The target is a ribosomal protein eL8/eL30/eS12/Gadd45 domain from Clostridia, a member of a family best known for binding RNA. The binder is a nanobody, a single antibody domain that usually grips its target with three loops, CDR1, CDR2 and CDR3. Structures and outcomes alike are computed: each verdict on binding is a prediction from a modeled complex, not a measurement.

Target sequence: MKNKFLAMLGFAQKSGNVINGDELVEKALYRGKISLVIISEDASKAIIKKYSFKCNELGIRCIISFDREILSGAIGKNNRTLYGIKNKKFSRELIKIYDSNGDS

Starting nanobody: QVKLQESGGGLVQPGESLTLSCAVSVRIQNDWIMGWYRQAPGKQREMVASIIGLGITEYLDSVKGRFTVSRDNTKNTVKLQMNSLKPEDTAIYYCNAQYNGFLKREEYWGQGTQVTVSS

Backbone model:
């Protein structure tokens, strides 16, 4: 699960479909441009709370998983805890990979 | 189909404690907002406590310091520890789960469990 998820996230980044950082993700989220939010487990409580409630209100999936080194490494960045996925197809695939515990 | 089942309600004296438990029929994920709500006769339902992940919590001001919400990852349960109970805590307590699938908000409620604190 982890390796497939990070590979798909890397593909989304290479195709220009990942936004990272609080300011950019917040603006894109309010403009309806984000279909999935990903937050590292080691993000601040304020960031997790803010985006968990915003995403819940907007009907947008919010995945809270992995640490920041793992996630930021997958997109070629450092010290990033918050990610927005702009493309519905990438978002659906990331969610499918993450939720694929149904067979176990 | 997510199902929520509360337990642990009952009749107690002021100052006593109760633990409410909410069994969830599927694995609770980190982005779910699990919560406890209560409704006293003639009043609107109000949020008492919520938890995201294992440690991000919010509380109604009047229960802060007395109530603790927690999540047990091994049992798919959410608990509400209620200490120093007062007559004004008397209500039906409901478990609530809110989460999103793909571009769709989901919300589920339990049937409720009665908590009565004698006056």
């Amino acid at each position: 699960m982890k390796n497939k998820f990070l590979a798909m996230l890397g593909f989304a980044q290479k195709s220009g479909n990942v936004i990272n950082g609080d300011e950019l993700v917040e603006k894109a989220l309010y403009r309806g441009k984000i279909s999935l939010v990903i937050i590292s487990e080691d993000a601040s409580k304020a960031i997790i709370k803010k985006y968990s409630f915003k995403c819940n209100e907007l009907g947008i999936r919010c995945i809270i998983s992995f640490d920041r080194e793992i996630l930021s490494g997958a997109i070629g960045k450092n010290n990033r805890t918050l990610y927005g996925i702009k493309n519905k197809k990438f978002s659906r695939e990331l969610i499918k990979i993450y939720d694929s515990n149904g067979d176990s | 189909q997510v199902k929520l089942q509360e337990s642990g309600g009952g009749l107690v004296q002021p100052g006593e404690s109760l633990t409410l438990s909410c069994a969830v029929s599927v694995r609770i994920q980190n982005d779910w907002i699990m919560g406890w709500y209560r409704q006293a006769p003639g009043k609107q339902r109000e949020m008492v406590a919520s938890i995201i992940g294992l440690g991000i919590t919010e509380y109604l001001d009047s229960v802060k310091g007395r109530f603790t919400v927690s999540r047990d990852n091994t049992k798919n349960t959410v608990k509400l520890q209620m200490n120093s109970l007062k007559p004004e805590d008397t209500a039906i307590y409901y478990c609530n789960a809110q989460y999103n699938g793909f571009l769709k908000r989901e919300e589920y409620w339990g049937q409720g469990t009665q908590v009565t604190v004698s006056s």

Residues are numbered sequentially along each chain. In the starting model, CDR1 places D31 in a salt bridge with the target's R61, while I33 rests against the target's F53 and N56. In CDR2, I52 covers S52 and F53, I56 lies along K45, I48 and K49, and E58 pairs with K49. CDR3 contributes most: Q98, N100 and R105 hydrogen-bond around N56 and its neighbors, and F102 lies across the helix carrying K88, S91, R92 and I95. Each step below mutates the best design so far.

## Step 1: E58D and L103K

The mutations are E58D in CDR2 and L103K in CDR3. The predicted affinity conferred by E58D with L103K trails that of the best design so far, which stays in place. D58 keeps both the contact and the salt bridge with the target's K49. L103, however, sits against S35 and K88, and K103 holds neither; neighboring F102 also loses K88, S91 and I95. A likely reason is that a lysine is poorly suited to a spot beside the target's own K88, since like charges repel.

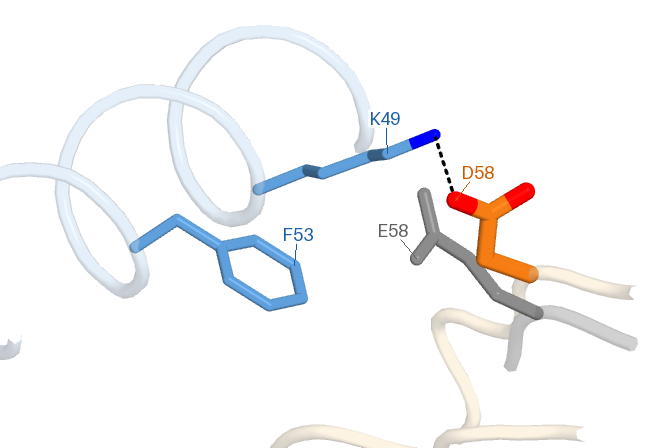
Close-up of E58D near the target's K49 and F53 (blue), with the old side chain gray and the new one orange. These views use one predicted model apiece and draw its polar contacts as dashes; a bond that most other predictions lack is treated as absent in the text.

## Step 2: D31H and I33E

Both mutations fall in CDR1: D31H and I33E. In silico, the pair should lower affinity for the target by a large margin, so it is not carried forward. D31 pairs with the target's R61 and touches C62 and I64; I33 lies against F53 and N56. The model places neither replacement reliably, so their new contacts can't be read. One plausible cost is glutamate's charge beside the greasy ring of F53, though the share due to D31H remains unknown.

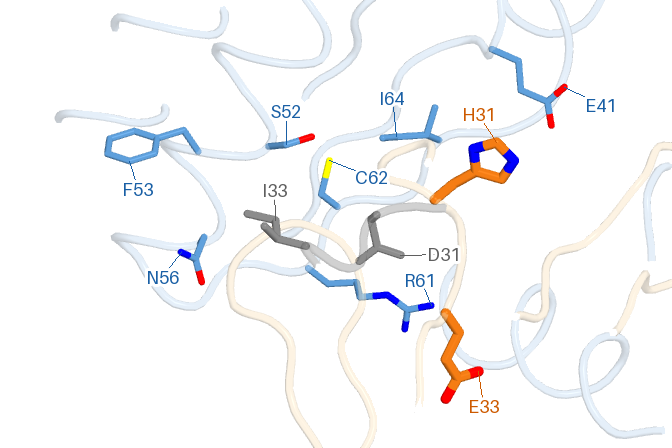
Close-up of D31H and I33E, with the target's E41, S52, F53, N56, R61, C62 and I64.

## Step 3: D31N and G101S

Here D31N in CDR1 joins G101S in CDR3. Together in the binder they are expected to leave affinity for the target about the same, and the best design so far is kept. N31 gives up the salt bridge with R61 and the contact with I64, but its side chain hydrogen-bonds to the backbone of C62. S101 only grazes R61, just as G101 does. Perhaps asparagine's polar group makes up for some of the lost charge.

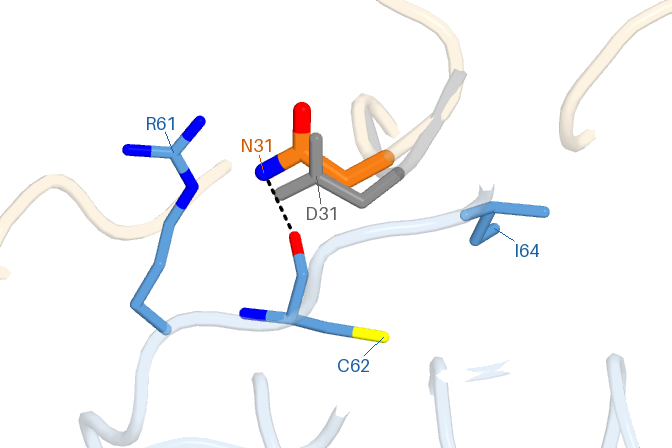
Close-up of D31N, with the target's R61, C62 and I64.

## Step 4: D31E, I56V, E58D and G101P

Four mutations arrive together: D31E in CDR1, I56V and E58D in CDR2, and G101P in CDR3. Predicted affinity annotation (all four): improvement over the best design so far, and they are carried forward. E31 keeps the salt bridge with R61, V56 keeps its place along K45, I48 and K49, and D58 still pairs with K49. P101 adds a hydrogen bond from its backbone to R61. L54 gains E41, while F102 loses K88. The first three swaps preserve charge or greasiness, which may be why they are tolerated; no single one can claim the gain.

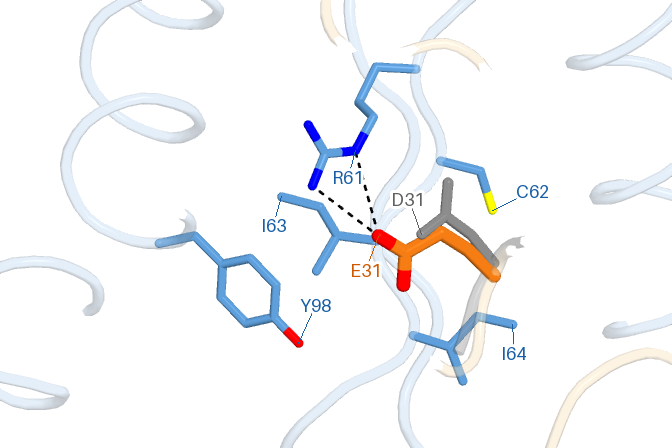
Close-up of D31E, with the target's R61, C62, I63, I64 and Y98.

## Step 5: I33M and Y99R

The next pair is I33M in CDR1 and Y99R in CDR3. It was evaluated for its effect on binding to the target, and the predicted call is unfavorable; the best design so far stands. M33 still covers F53 and N56, and R99 loses only a slight touch on N56. The larger changes lie elsewhere: Q29 gains a hydrogen bond to the target's D99 and F102 regains K88, but E31 loses I64, V56 loses K45, and D58 loses its salt bridge with K49. That lost charge pairing may contribute, but the mutated positions themselves explain little.

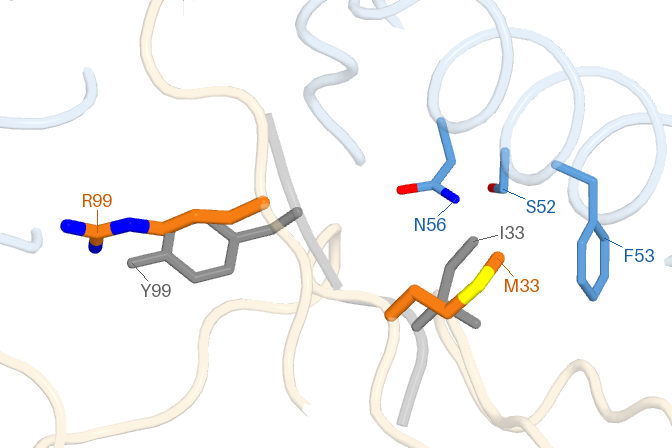
Close-up of I33M and Y99R, with the target's S52, F53 and N56.

## Step 6: L103Y and R105K

Two CDR3 positions change, L103Y and R105K. The predicted affinity conferred by this pair trails that of the best design so far, which is retained. Y103 looks productive: it hydrogen-bonds to the backbone of S35 and touches S35 and R92, where L103 has only K88. R105 makes hydrogen bonds to N56 and to its backbone, whereas K105 merely rests against N56. F102 also loses R92, and L54 loses E41. Lysine has fewer hydrogen-bonding groups than arginine, which may account for part of the decline.

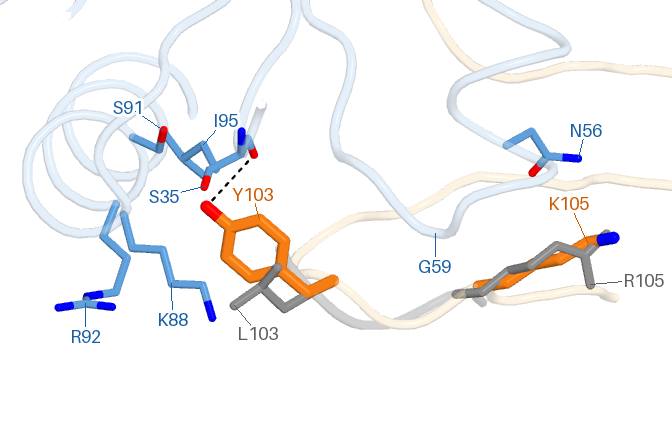
Close-up of L103Y and R105K, with the target's S35, N56, G59, K88, S91, R92 and I95.

## Step 7: I33M, L54F, G55K and D58S

I33M in CDR1 now comes with three CDR2 mutations, L54F, G55K and D58S. In silico, the set should lower affinity for the target severely, and it is dropped. M33 again holds F53 and N56. F54 loses L54's contact with E41, and S58 replaces a salt bridge to K49 with a hydrogen bond. K55 grazes the target's K45 much as G55 does, but now sets two positive charges near each other, a probable penalty. The four effects can't be separated.

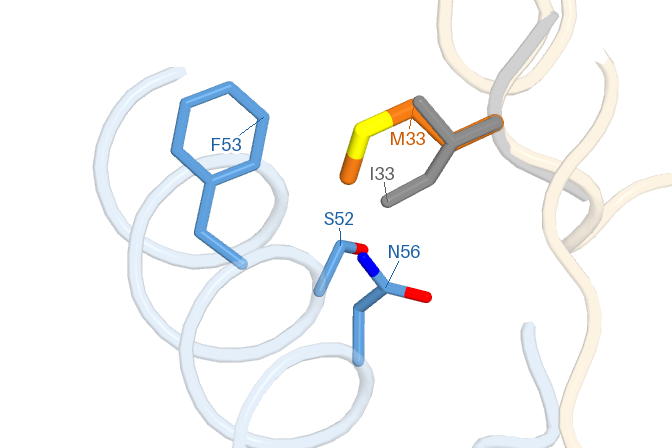
Close-up of I33M, with the target's S52, F53 and N56.

## Step 8: I33P and N100S

This step pairs I33P in CDR1 with N100S in CDR3. Together in the binder they are expected to lower affinity for the target by a wide margin, so neither is kept. N100 is a central anchor: its side chain hydrogen-bonds to the backbone of C55 and I60, and it lies against G59 and I60. Neither new residue has a trustworthy position in the model. Serine is shorter than asparagine and may not span the same contacts, but I33P could be equally to blame.

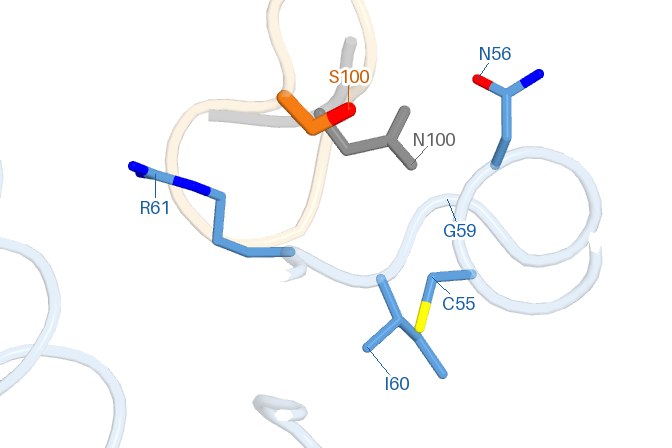
Close-up of N100S, with the target's C55, N56, G59, I60 and R61.

## Step 9: R27Q, Q98R, P101G and F102I

The mutations are R27Q in CDR1 and Q98R, P101G and F102I in CDR3. Predicted affinity annotation (all four): decline from the best design so far, which remains unchanged. R27 hydrogen-bonds to the backbone of G102 and pairs with D103 on the target; Q27 does neither. R98 loses the hydrogen bond to N56, G101 loses the one to R61, and I102 only brushes I95 and D99, where F102 covers R92 and I95. G55 gains a backbone hydrogen bond to K45. Neutral glutamine can't replace arginine's charge opposite D103, one likely cost among several.

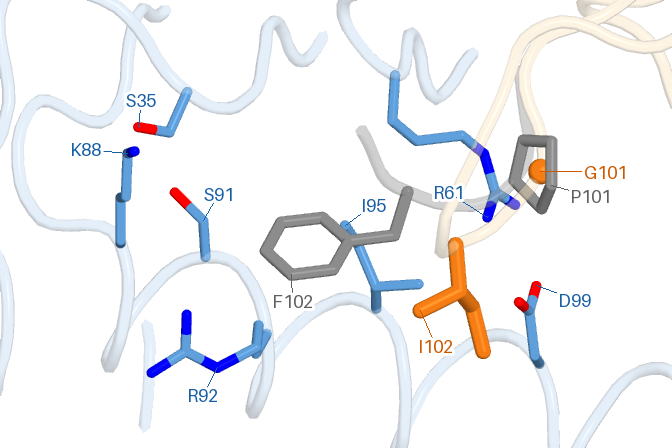
Close-up of F102I and P101G, with the target's S35, R61, K88, S91, R92, I95 and D99.

## Step 10: I52V and G55D

Both mutations lie in CDR2: I52V and G55D. The pair was evaluated for its effect on binding to the target, and the predicted call is favorable; both are carried forward. V52 keeps contact with the target's S52 but gives up F53, and L54 loses E41. D55 forms a salt bridge with K45, which G55 only grazes. The new pairing of opposite charges is the likeliest source of the gain, though the two mutations are not tested apart.

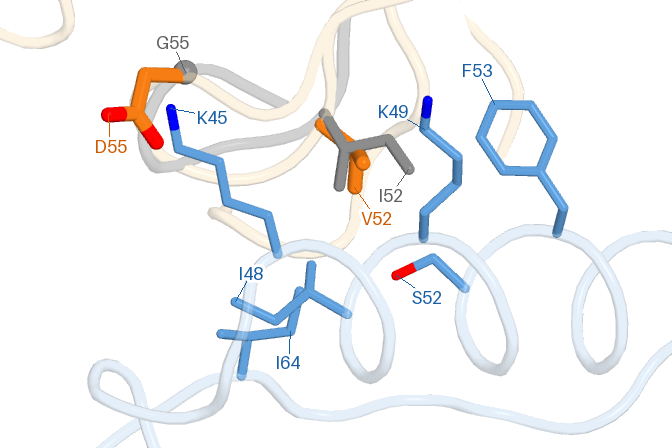
Close-up of I52V and G55D, with the target's K45, I48, K49, S52, F53 and I64.

## Step 11: V52F and P101R

V52F in CDR2 is combined with P101R in CDR3. The predicted affinity conferred by the pair trails that of the best design so far by a long way, and the design reverts. F52 actually touches more of the target: K49, S52 and F53. But D55 loses its salt bridge with K45, and R101 loses the backbone hydrogen bond to R61, now only grazing it. Arginine facing arginine is a likely source of repulsion. Added contact area does not guarantee a better prediction.

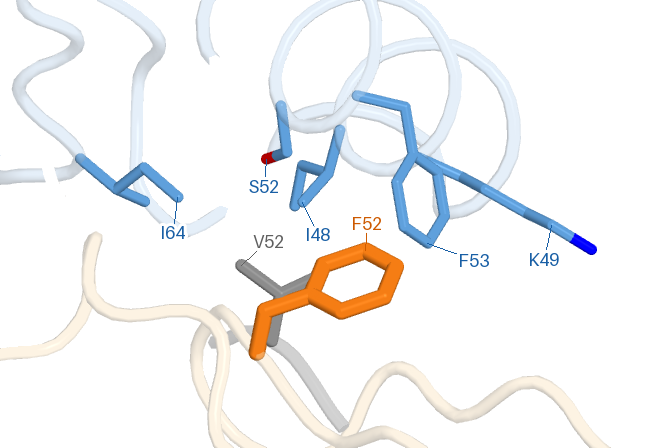
Close-up of V52F, with the target's I48, K49, S52, F53 and I64.

## Step 12: T57Q and F102D

The mutations are T57Q in CDR2 and F102D in CDR3. In silico, they should lower affinity for the target sharply, and they are discarded. Q57 keeps the backbone hydrogen bond to K49 that T57 makes. F102 covers S91, R92 and I95, while D102 holds nothing on the target, and L103 loses K88 as well. Aspartate is small and charged, so it probably can't replace the broad aromatic surface, even with basic residues nearby.

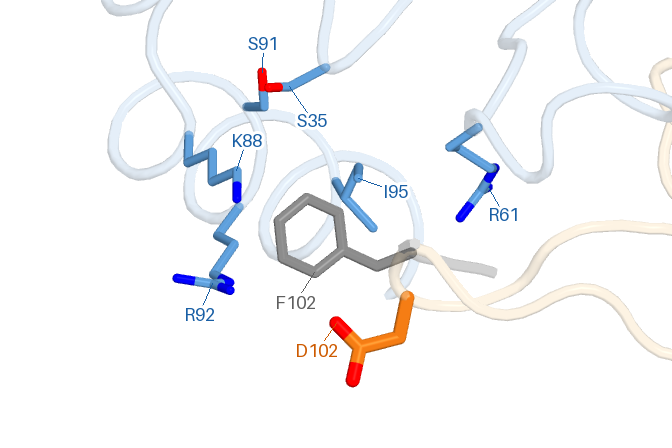
Close-up of F102D, with the target's S35, R61, K88, S91, R92 and I95.

## Step 13: E31M and D58E

E31M in CDR1 comes with D58E in CDR2. Together in the binder they are expected to lower affinity for the target greatly, so the best design so far holds. M31 still touches C62 and I64 but loses the salt bridge with R61, and nearby N30 loses its hydrogen bond to the backbone of I64. E58 does gain a salt bridge with K49, which D58 merely grazes at this stage. Methionine has no charge to offer R61, which may outweigh that gain.

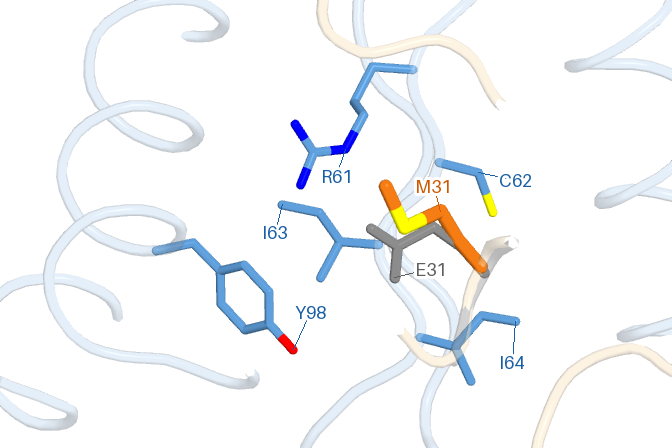
Close-up of E31M, with the target's R61, C62, I63, I64 and Y98.

## Step 14: R27L and F102Q

R27L in CDR1 is tried with F102Q in CDR3. Predicted affinity annotation (both): steep decline from the best design so far, which is kept. L27 loses the salt bridge with D103 and only skims D103 and S104. Q102 leaves S91, R92 and I95 for a faint touch on G59 and R61, and L103 loses K88, though R105 gains contact with N56. Leucine lacks arginine's charge and glutamine lacks phenylalanine's aromatic ring; either loss could matter.

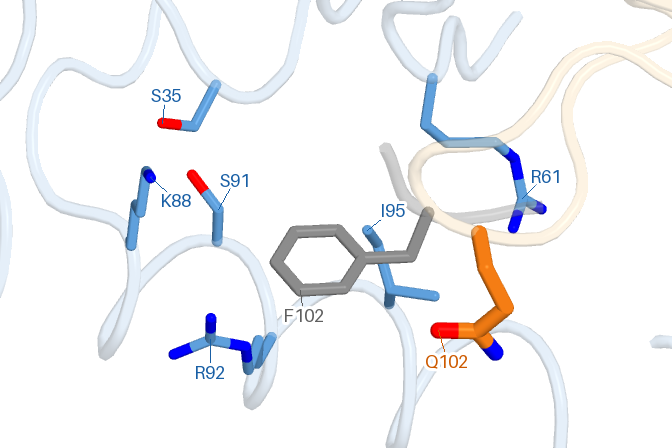
Close-up of F102Q, with the target's S35, R61, K88, S91, R92 and I95.

## Step 15: Q98K and Y99R

Two neighboring CDR3 residues change, Q98K and Y99R. The pair was evaluated for its effect on binding to the target, and the predicted call is favorable; both mutations are carried forward. K98 loses Q98's hydrogen bond to N56 but rests against that residue, and R99 grazes N56 just as Y99 does. Away from the mutations, E31 gains a hydrogen bond to the backbone of I64. These modest changes don't clearly explain the improvement.

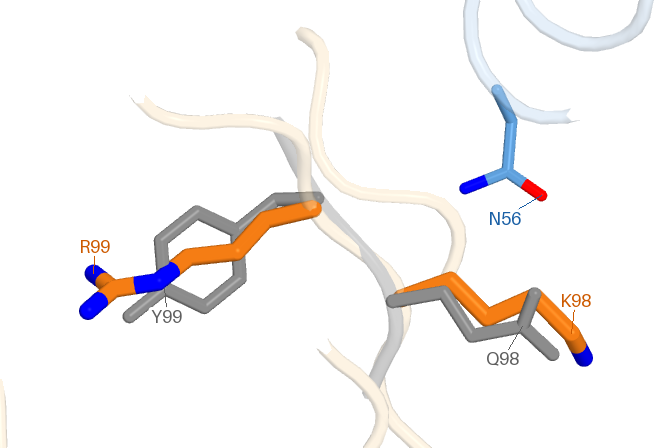
Close-up of Q98K and Y99R, with the target's N56.

## Step 16: R27H, G53P, T57S and D58N

R27H in CDR1 joins three CDR2 mutations, G53P, T57S and D58N. The predicted affinity conferred by the set trails that of the best design so far by a large margin, and none is kept. H27 loses R27's hydrogen bond to the backbone of G102 and its contact with D103. S57 and N58 graze K49 as before. P53 gains I64, V52 gains F53, and L54 gains E41 and I48, yet N30 loses I64 and E31 loses C62 and I63. Histidine is shorter than arginine, so lost reach at position 27 is one plausible cause.

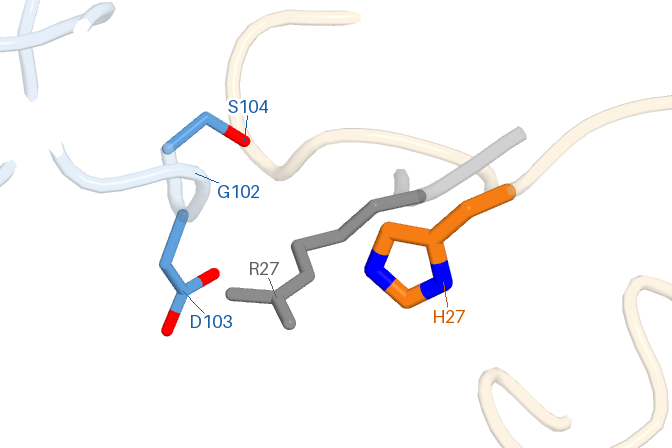
Close-up of R27H, with the target's G102, D103 and S104.

## Step 17: R99Y, P101S, F102Y and R105Y

All four mutations are in CDR3: R99Y, P101S, F102Y and R105Y. In silico, they should lower affinity for the target heavily, and the design stays as it was. Y99 grazes N56 exactly as R99 does. S101 loses the backbone hydrogen bond to R61, Y102 keeps R92 and I95 but loses S91, and L103 loses K88. Y105 only skims N56, where R105 hydrogen-bonds to its backbone. Tyrosine lacks arginine's charge and its several hydrogen-bonding groups, a possible part of the cost.

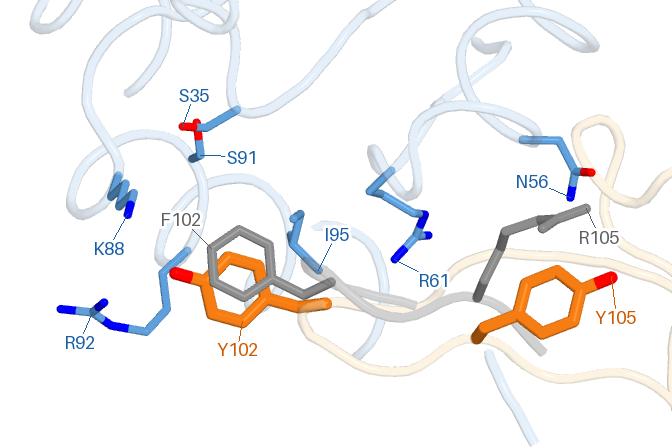
Close-up of F102Y and R105Y, with the target's S35, N56, R61, K88, S91, R92 and I95.

## The best design and its lessons

The overall best is the design reached at step 15. It is predicted to bind far better than the start, from which it differs by D31E, I52V, G55D, I56V, E58D, Q98K, Y99R and G101P.

Best design: QVKLQESGGGLVQPGESLTLSCAVSVRIQNEWIMGWYRQAPGKQREMVASIVGLDVTDYLDSVKGRFTVSRDNTKNTVKLQMNSLKPEDTAIYYCNAKRNPFLKREEYWGQGTQVTVSS

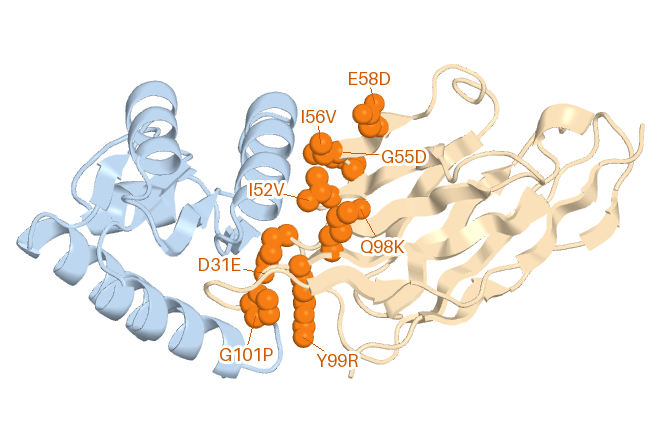
The whole final complex, with the target pale blue, the binder pale orange, and the side chains that differ from the start shown as orange spheres.

The predictions favor a binder that matches charge at the edges of this site and keeps a greasy, hydrogen-bonded center. Around the target's R61, position 31 does best with an acid; asparagine roughly holds its own, while histidine and methionine appear only in steep declines. Aspartate at 55 suits K45, and lysine there looks risky. Arginine at 27 suits the D103 end, since glutamine, leucine and histidine all come with losses.

In the center, position 33 favors isoleucine against F53 and N56. Methionine keeps those contacts but never appears in an improved design, and glutamate and proline fare worse still. Asparagine at 100 and arginine at 105 supply hydrogen bonds around C55, N56 and I60, and no substitute tried at either helps. Phenylalanine at 102 favors the helix with S91, R92 and I95; isoleucine, aspartate, glutamine and even tyrosine all sit in losing sets. Leucine at 103 looks better than lysine or tyrosine.

Some lessons stay open, because the mutations always came in groups. Proline at 101 accompanies a gain, and replacing it accompanies losses, but never alone. Position 58 accepts either acid in good designs, whereas serine and asparagine appear only in poor ones. Arginine at 99 appears in both a losing and a winning pair. What the predictions most clearly advise against is placing positive charge beside K45, K88 or R61, giving up the aromatic ring at 102, or trading a well-matched contact for mere bulk.